The target is 3-dehydroquinate dehydratase from Pseudomonas, an enzyme that converts 3-dehydroquinate to 3-dehydroshikimate. The site considered here consists largely of loops, where arginines and glycines lie alongside a few hydrophobic side chains.

Target sequence: MPRTLRPLLLAALPLALYAGWSLSSTAQAATQSVQVRDLRIGEGRPKIIVSTSGKTAEQVLEQGRAAAASPAVDLLELRLDLLAFATDADQVAALGRQLVQTLGGKPLLLTFRSRREGGAGELDDAAYAALYGKLLQAGFADLLDVEMRRDERRVKALVVEAHKTGAKVILSSHDFQGTPTNADMLGRLQRQQALGADILKLAVMPRDGGDVARLLQVTWTQHQRSPRPLLIMAMGGVGAVSRLAGETFGSALTFGSQGQASAPGQIEADVLHQTLEALHRTRQPSS

The starting design is a helical minibinder of 91 residues: MTRASLIAAKAKLERAARGPRKTFEFMMSLFQWLQREDEKAKTQPVSANSKGTAFKLYAAMQLPANDADESPAIMKQILEILQEGIEKSDD

Predicted starting complex, target first:
């Protein structure tokens, strides 16, 4: 007989601390927003990232103009590892400043993606950290993607340096060989948080719908235990549903494409945006 | 990467592209082969052709990672990059 909440509410401080713990856990089920310029990551529908693919400054600036003009694109990722001048920090910084102007207030994310993580980049951990350090000191970046599997002391130092310059940090892990166990995936996300990430990123390659279901369960589990914004997806066509489901499962960001689609009449970011907006509206029935 | 390794990789990827789980098997095989070639490159001289081919393959592999399944076009592009690497190979 539970009987009277009045004695429990009037009872000693220990009961209030227990209730406070429960309320705190429930409150932390919601994503705590990360603000970058006017963009609030973790509020409303998942925010859409589009990545550059250009090798030259001209190609990248054309992609930046397309991103700026699109109401579907919330922020641009500059893929440094694809640039012909990737390791020339002065040229990269000059491009970055031009991109910031071109984007007209949309945030800029810097990413040097290593080959191990599915990109084209070949910098060792020391050179990687040195490049990022120079770019952070140039002062144009809004966010930085740091690969969690790099040397831990250098990763920690980059997070501290990014925060000193006002940049937010995404810590990332990519698995192109498959979908790890749920415990492994959760362990990577926990490690990213312990290293000081503002946003936690995981991408995996699913074999089938079962792997996608496990990734979605991991997304939900992580969302329940931490308010940090998530960027979690299953890659490939079989994983496409994970790019749409973020508001339900707790992923605050998602990637779209923007370029000349080979499929008739589709711009991937536009379709993604319309779908995410439709899903968001159904979650807001009368408030 | 040697001419022989390029030829063998291309043939394996062509078979994967025609299989029932083609996107998964193709991308898995490509990534595993690229990682083995990168490991070999730590202890062997690397030609300009090998460096250029590896960069193009990694770049092509990354472009579709965030999109709806465009696998046939990307597989074709990857196989063409491999064929160019074979044609430019000295050995």
């Amino acid at each position: 007989m539970p009987r009277t909440l009045r004695p429990l509410l009037l009872a000693a401080l220990p009961l209030a601390l227990y209730a406070g713990w429960s309320l705190s856990s429930t409150a932390q089920a919601a994503t705590q927003s990360v603000q970058v310029r006017d963009l609030r990551i973790g509020e409303g529908r998942p925010k859409i990232i589009v990545s550059t693919s250009g090798k030259t400054a001209e190609q990248v600036l054309e992609q930046g103009r397309a991103a700026a003009a699109s109401p579907a694109v919330d922020l641009l990722e500059l893929r440094l590892d694809l640039l012909a001048f990737a390791t020339d920090a002065d040229q990269v910084a000059a491009l970055g400043r031009q991109l910031v102007q071109t984007l007209g207030g949309k945030p800029l994310l810097l990413t040097f993606r290593s080959r191990r993580e599915g990109g084209a980049g070949e910098l060792d951990d020391a050179a990687y950290a040195a490049l990022y350090g120079k770019l952070l000191q140039a002062g144009f970046a809004d966010l930085l993607d740091v690969e969690m599997r790099r040397d831990e002391r250098r990763v920690k130092a980059l997070v501290v340096e990014a925060h000193k310059t006002g940049a937010k940090v995404i810590l990332s892990s990519h698995d192109f060989q498959g979908t790890p166990t749920n415990a492994d995936m959760l362990g990577r996300l926990q490690r990213q948080q312990a290293l000081g990430a503002d946003i936690l990123k995981l991408a995996v390659m699913p074999r089938d719908g079962g792997d996608v279901a496990r990734l979605l369960q991991v997304t939900w589990t992580q969302h329940q235990r931490s308010p940090r914004p998530l960027l979690i997806m299953a890659m490939g066509g079989v994983g496409a549903v994970s790019r749409l489901a973020g508001e339900t499962f707790g992923s605050a960001l998602t990637f779209g494409s923007q370029g000349q689609a080979s499929a008739p009449g589709q711009i991937e970011a536009d379709v993604l945006h319309q779908t995410l907006e439709a899903l968001h509206r159904t979650r807001q029935p009368s408030s | 990467m040697t001419r022989a390794s390029l030829i063998a990789a291309k043939a394996k990827l062509e078979r994967a592209a025609r299989g029932p789980r083609k996107t998964f098997e193709f991308m898995m095989s490509l990534f595993q082969w690229l990682q083995r070639e990168d490991e070999k490159a730590k202890t062997q001289p690397v030609s300009a052709n090998s460096k250029g081919t590896a960069f193009k393959l990694y770049a092509a592999m990354q472009l579709p990672a965030n999109d709806a399944d465009e696998s046939p076009a990307i597989m074709k592009q990857i196989l063409e990059i491999l064929q160019e690497g074979i044609e430019k190979s000295d050995d």

The binder's helices 2 and 3 face the target loops around R115, F176 and R207. Each design mutates the incumbent, the best binder so far, and is compared with it. Every structure and outcome here comes from computer prediction, with no laboratory measurement behind it.

## Design 1: A59E

Q: Binder A59, in helix 3, grazes target L82 and A120. What does A59E do?

A: The design is predicted to bind more weakly, and the binder cannot be placed reliably. A charged glutamate probably suits these nonpolar neighbours poorly.

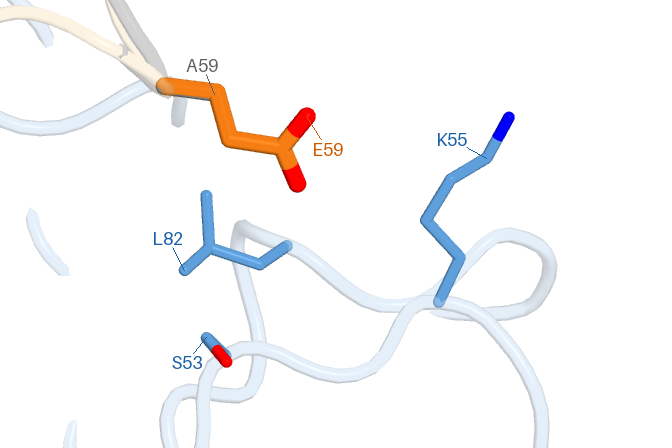
A59E overlaid on the incumbent near target S53, K55 and L82, with the old side chain gray, the new one orange and target residues blue. Throughout, dashed lines are the polar contacts of just the one model drawn; the discussion ignores those that don't recur across predictions.

## Design 2: D38P

Q: Binder D38, in helix 2, forms a salt bridge with target R115. How does D38P fare?

A: It is predicted to bind more weakly, with no dependable placement. Proline removes the negative charge and tends to disrupt helices, and either effect could be responsible.

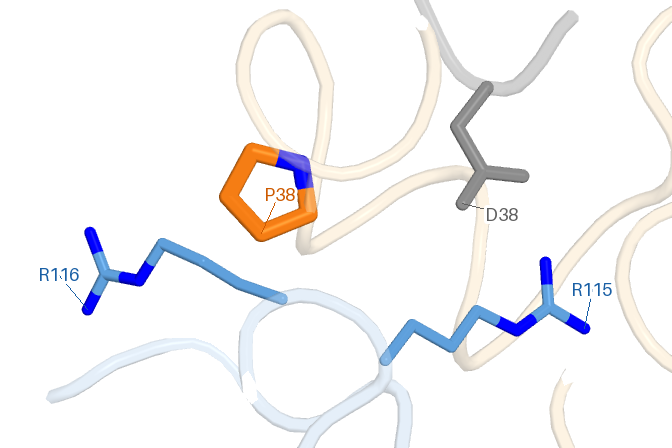
D38P overlaid on the incumbent beside target R115 and R116.

## Design 3: A65E

Q: Binder A65, in helix 3, has no consistent partner on the target. What follows from A65E?

A: Predicted binding weakens, and the binder's position becomes uncertain. No lost contact explains this, though there may be little room here for a longer, charged side chain.

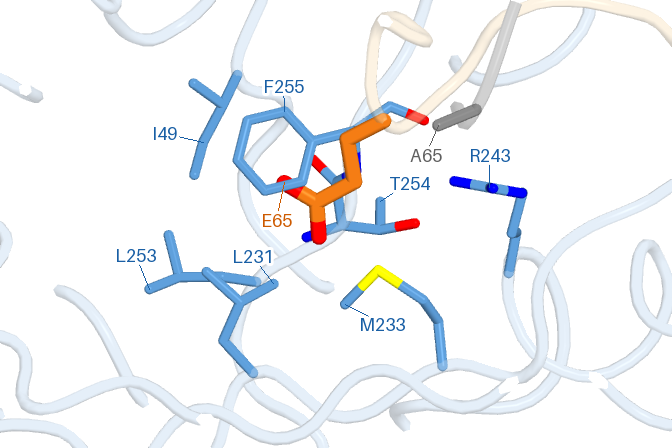
A65E overlaid on the incumbent near target M233, R243 and F255.

## Design 4: M61S and D69L

Q: Binder M61, in helix 3, rests against target F176, while binder loop residue D69 makes no regular contact. What happens with M61S and D69L together?

A: The pair is predicted to bind more weakly and yields no trustworthy arrangement. Losing methionine's hydrophobic contact with the aromatic ring is a plausible cause, but neither mutation is tested alone.

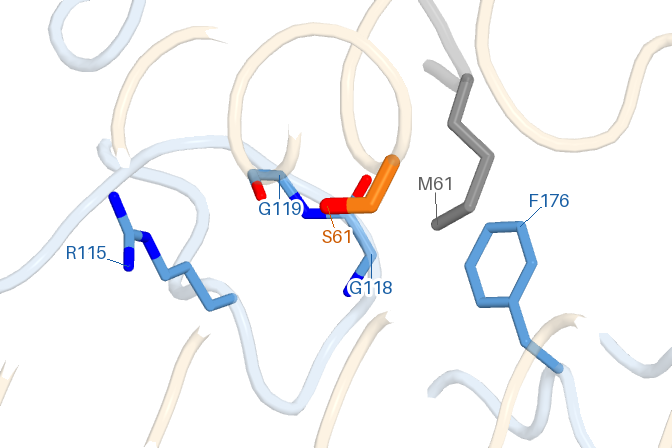
M61S overlaid on the incumbent near target R115, G118, G119 and F176.

## Design 5: F55L

Q: Binder F55, in helix 3, lies against target A120. How does F55L compare?

A: The leucine version is predicted to bind more weakly, and its placement is unresolved. Hydrophobic character alone seems insufficient, so the ring's size or flat shape may matter.

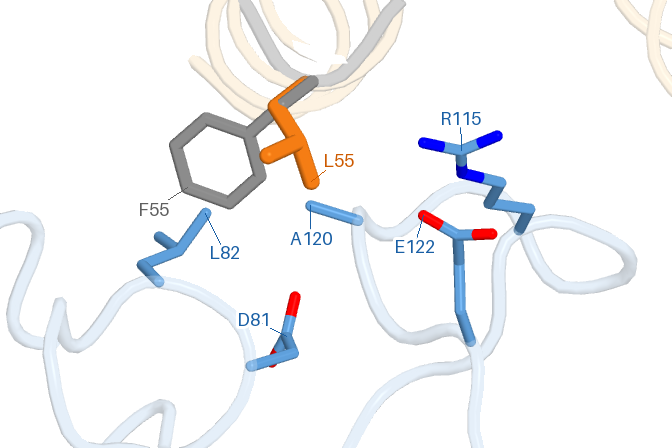
F55L overlaid on the incumbent near target L82, R115 and A120.

## Design 6: D67N

Q: Binder D67 sits in a loop without a lasting target contact. What does D67N do?

A: This design is predicted to bind more tightly and replaces the start as incumbent. The binder shifts, and its N67 brushes target G236. Binder A65 now meets target M235, while binder M28 loses its packing against target Q177. Asparagine keeps roughly the same shape without the charge, which may make it easier for this loop to approach the target.

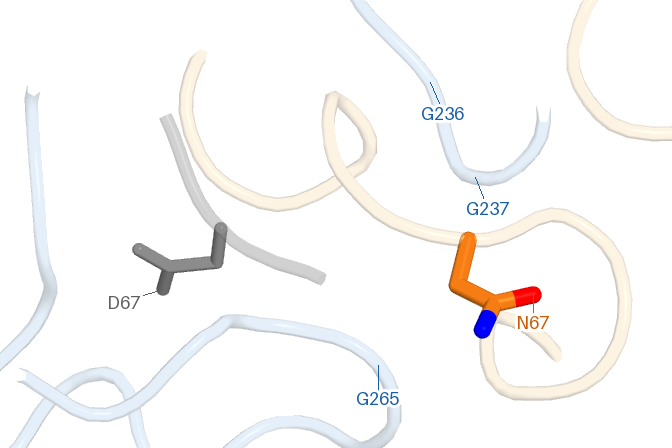
D67N near target G236, G237 and G265, with the old binder overlaid on the new arrangement.

## Design 7: A54E

Q: Binder A54, in helix 3, just reaches target R115. What comes of A54E?

A: It is predicted to bind far more weakly, with no reliable placement. A nearby arginine does not guarantee a salt bridge, and this position may have room only for a small side chain.

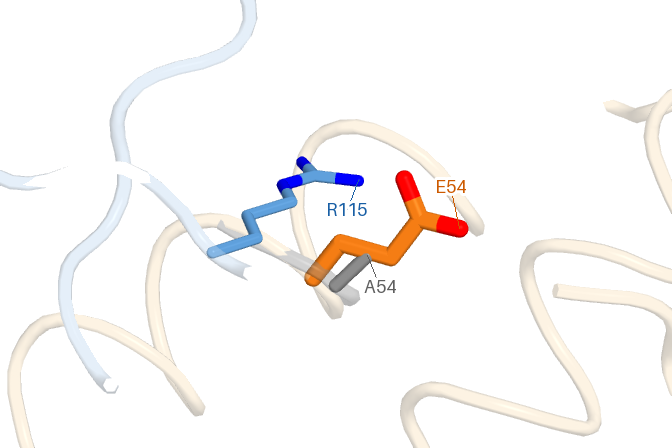
A54E overlaid on the incumbent beside target R115.

## Design 8: R21H

Q: Binder loop residue R21 lies against target R207, despite their like charges, and forms a salt bridge with target D208. How does R21H fare?

A: Predicted binding is much weaker, and the complex is poorly defined. Histidine is shorter and mostly neutral, so it probably cannot reproduce arginine's packing or its salt bridge.

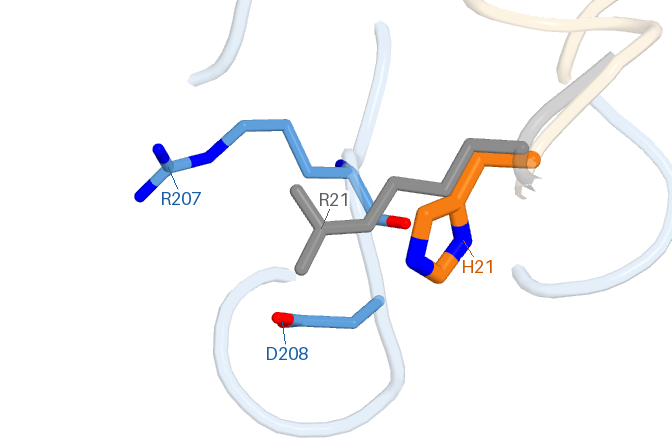
R21H overlaid on the incumbent beside target R207 and D208.

## Design 9: Y58N

Q: Binder Y58, in helix 3, spreads across target R115, G119 and A120. What is the effect of Y58N?

A: The design is predicted to bind far more weakly, leaving its orientation in doubt. Asparagine likely offers too little surface to cover this loop as the aromatic ring does.

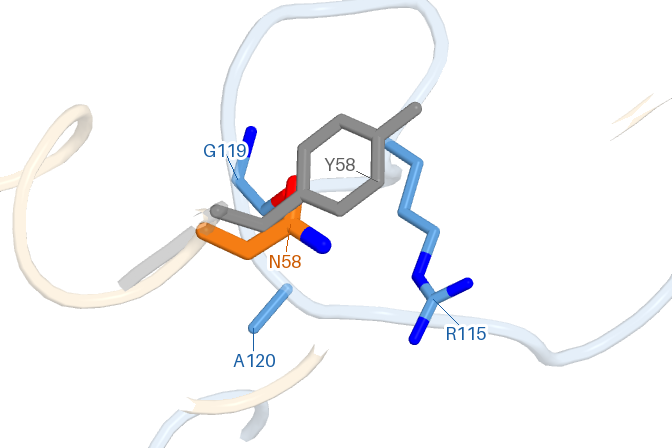
Y58N overlaid on the incumbent near target R115, G119 and A120.

## Design 10: E70Q

Q: Binder loop residue E70 skims target P264 and G265. What happens with E70Q?

A: It is predicted to bind more weakly, so E70 stays. Binder Q70 brushes target G236 and G237 instead, and binder N67 gains a backbone hydrogen bond to target R243. These contacts do not explain the decline.

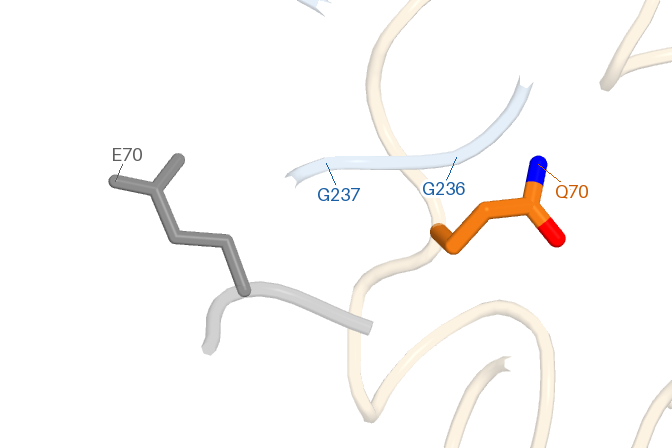
E70Q near target G236 and G237, with the old binder overlaid on the new arrangement.

## Design 11: R21K and F55A

Q: In the incumbent, binder R21 engages target R207 and D208, and binder F55 rests on target L82 and A120. What do R21K and F55A do together?

A: The result is predicted to bind far more weakly and cannot be positioned with confidence. Lysine keeps the charge without arginine's flat end group, and alanine removes the ring. Both positions are sensitive in earlier designs, so either mutation could contribute.

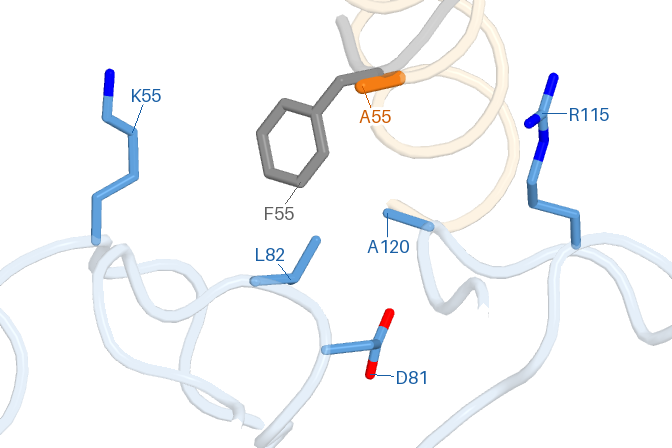
F55A among target K55, D81, L82, R115 and A120.

## Design 12: A54M and A59M

Q: Binder A54 lightly contacts target R115, as binder A59 does target L82 and A120. How do A54M and A59M fare together?

A: Modelled binding is far weaker, with no credible arrangement. Along with the glutamate results, this suggests that helix 3 needs small residues to sit close to the target, although the effects of the two methionines cannot be separated.

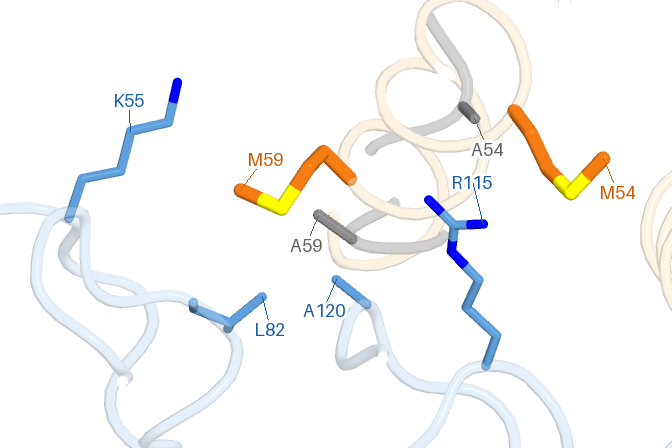
A54M and A59M near target K55, L82, R115 and A120.

## Design 13: Y58R

Q: Binder Y58 covers target R115, G119 and A120. What does Y58R do?

A: It is predicted to bind much more weakly, and its new contacts cannot be assigned. Repulsion from target R115 may play a part, but the similar result with neutral asparagine points to loss of the tyrosine ring as the shared cause.

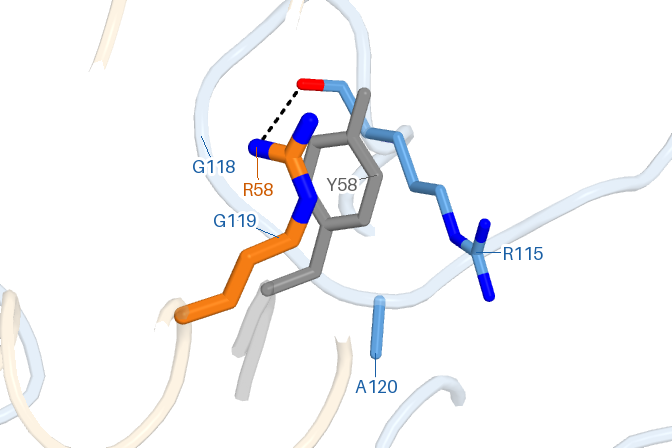
Y58R beside target R115, G118, G119 and A120.

## Design 14: A54E and I74T

Q: Binder A54 grazes target R115, and binder I74, in helix 4, leans on target A263. What follows from A54E with I74T?

A: This pair is predicted to bind far more weakly, with uncertain placement. A54E alone already causes a large decline, so the result says little about the smaller, more polar threonine.

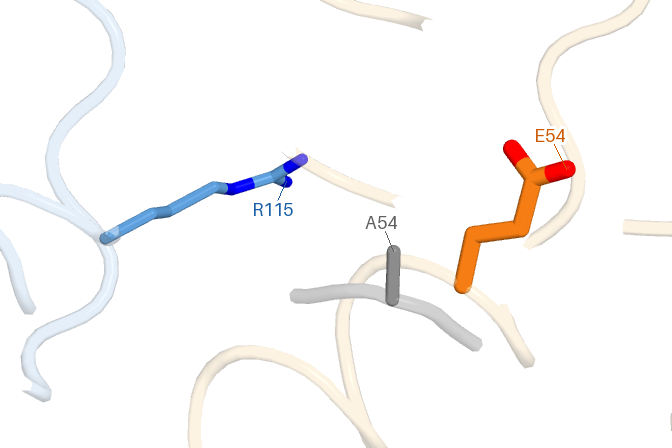
A54E overlaid on the incumbent next to target R115.

## Design 15: M28R

Q: Binder M28, in helix 2, makes light contact with target F176 and Q177. How does M28R compare?

A: It is predicted to bind more tightly, and M28R joins D67N in the incumbent. Binder R28 settles against target Q177, while binder Q62 gains a hydrogen bond to the backbone of target G118 and packing against target G119. Arginine's long chain and polar tip may suit a glutamine neighbour better than methionine does.

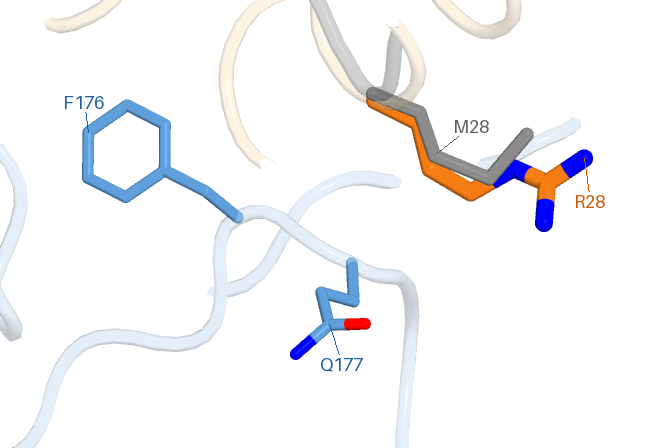
M28R beside target F176 and Q177.

## Design 16: T23E and P64F

Q: Binder T23, in helix 2, has no consistent target partner, and binder P64, in helix 3, skims target G236 and R243. What do T23E and P64F do together?

A: The design is predicted to bind more tightly, and both mutations enter the incumbent. Binder E23 lies against target G236 and hydrogen bonds to the backbone of target G237 and V238. Binder F64 rests on target M205 and G236. Elsewhere, binder N66 gains a hydrogen bond to target S51 and packing against target F255, while binder F24 loses contact with target G178.

A carboxylate suits exposed backbone NH groups at the start of a helix, and an aromatic ring suits a methionine neighbour. Either mutation, or both, could account for the gain.

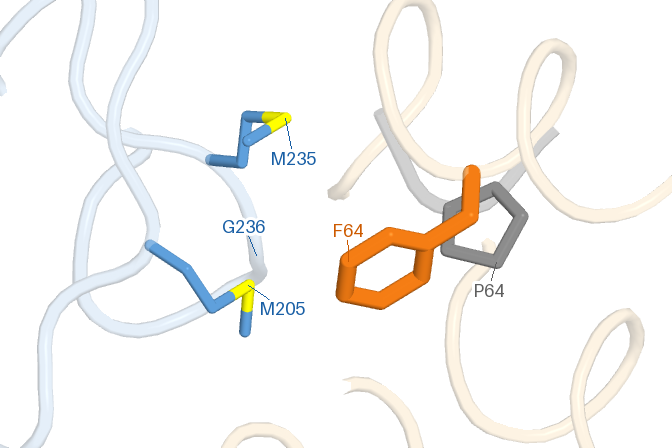
P64F beside target M205, M235 and G236.

## Design 17: G52E

Q: Binder G52, in helix 3, makes no regular target contact. What is the effect of G52E?

A: It is predicted to bind about as tightly as the incumbent, which is retained. Binder E52 also finds no lasting partner, which probably explains the tolerance. Binder M27 gains contact with target F176 without an evident benefit.

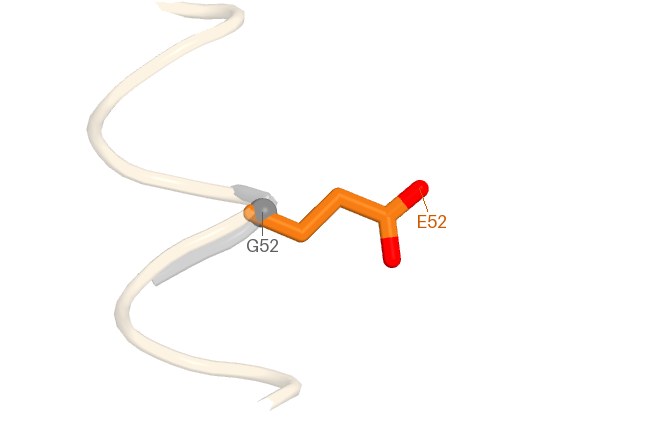
G52E, with no target residue near enough to be drawn.

## What this target wants

The best design overall is design 16, which carries T23E, M28R, P64F and D67N and is predicted to bind far more tightly than the start.

Its sequence: MTRASLIAAKAKLERAARGPRKEFEFMRSLFQWLQREDEKAKTQPVSANSKGTAFKLYAAMQLFANNADESPAIMKQILEILQEGIEKSDD

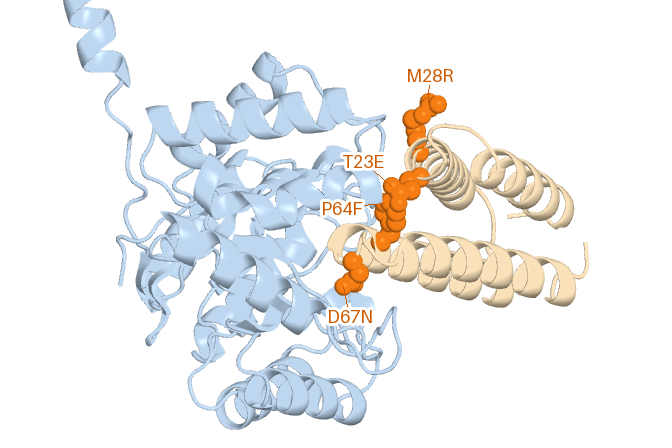
The whole final complex, with the target pale blue, the binder pale orange and side chains that differ from the start as orange spheres.

The predictions favor aromatic side chains on helix 3, laid against the target's loops. The evidence is clearest for binder Y58 over target R115, G119 and A120, and for binder F55 on target L82 and A120. Binder M61 adds hydrophobic contact with target F176, though it is tested only in a pair. On helix 2, binder F24 and F31 cover the target around M205 and F176 respectively, but neither is varied.

Around this packing, the predictions favor well-placed polar groups: binder R21 beside target R207, binder R28 against target Q177, binder D38 paired with target R115, and neutral asparagine at binder position 67. They also favor binder E23 and F64 as a pair, one accepting backbone hydrogen bonds and the other extending the hydrophobic contact.

The predictions argue against replacing the binder's alanines at 54, 59 and 65 with glutamate, enlarging 54 and 59 together, removing the rings at 55 or 58, or putting proline at 38. They support no blanket rule on charge, since swapping an acid for its amide is favored at binder position 67 and disfavored at 70.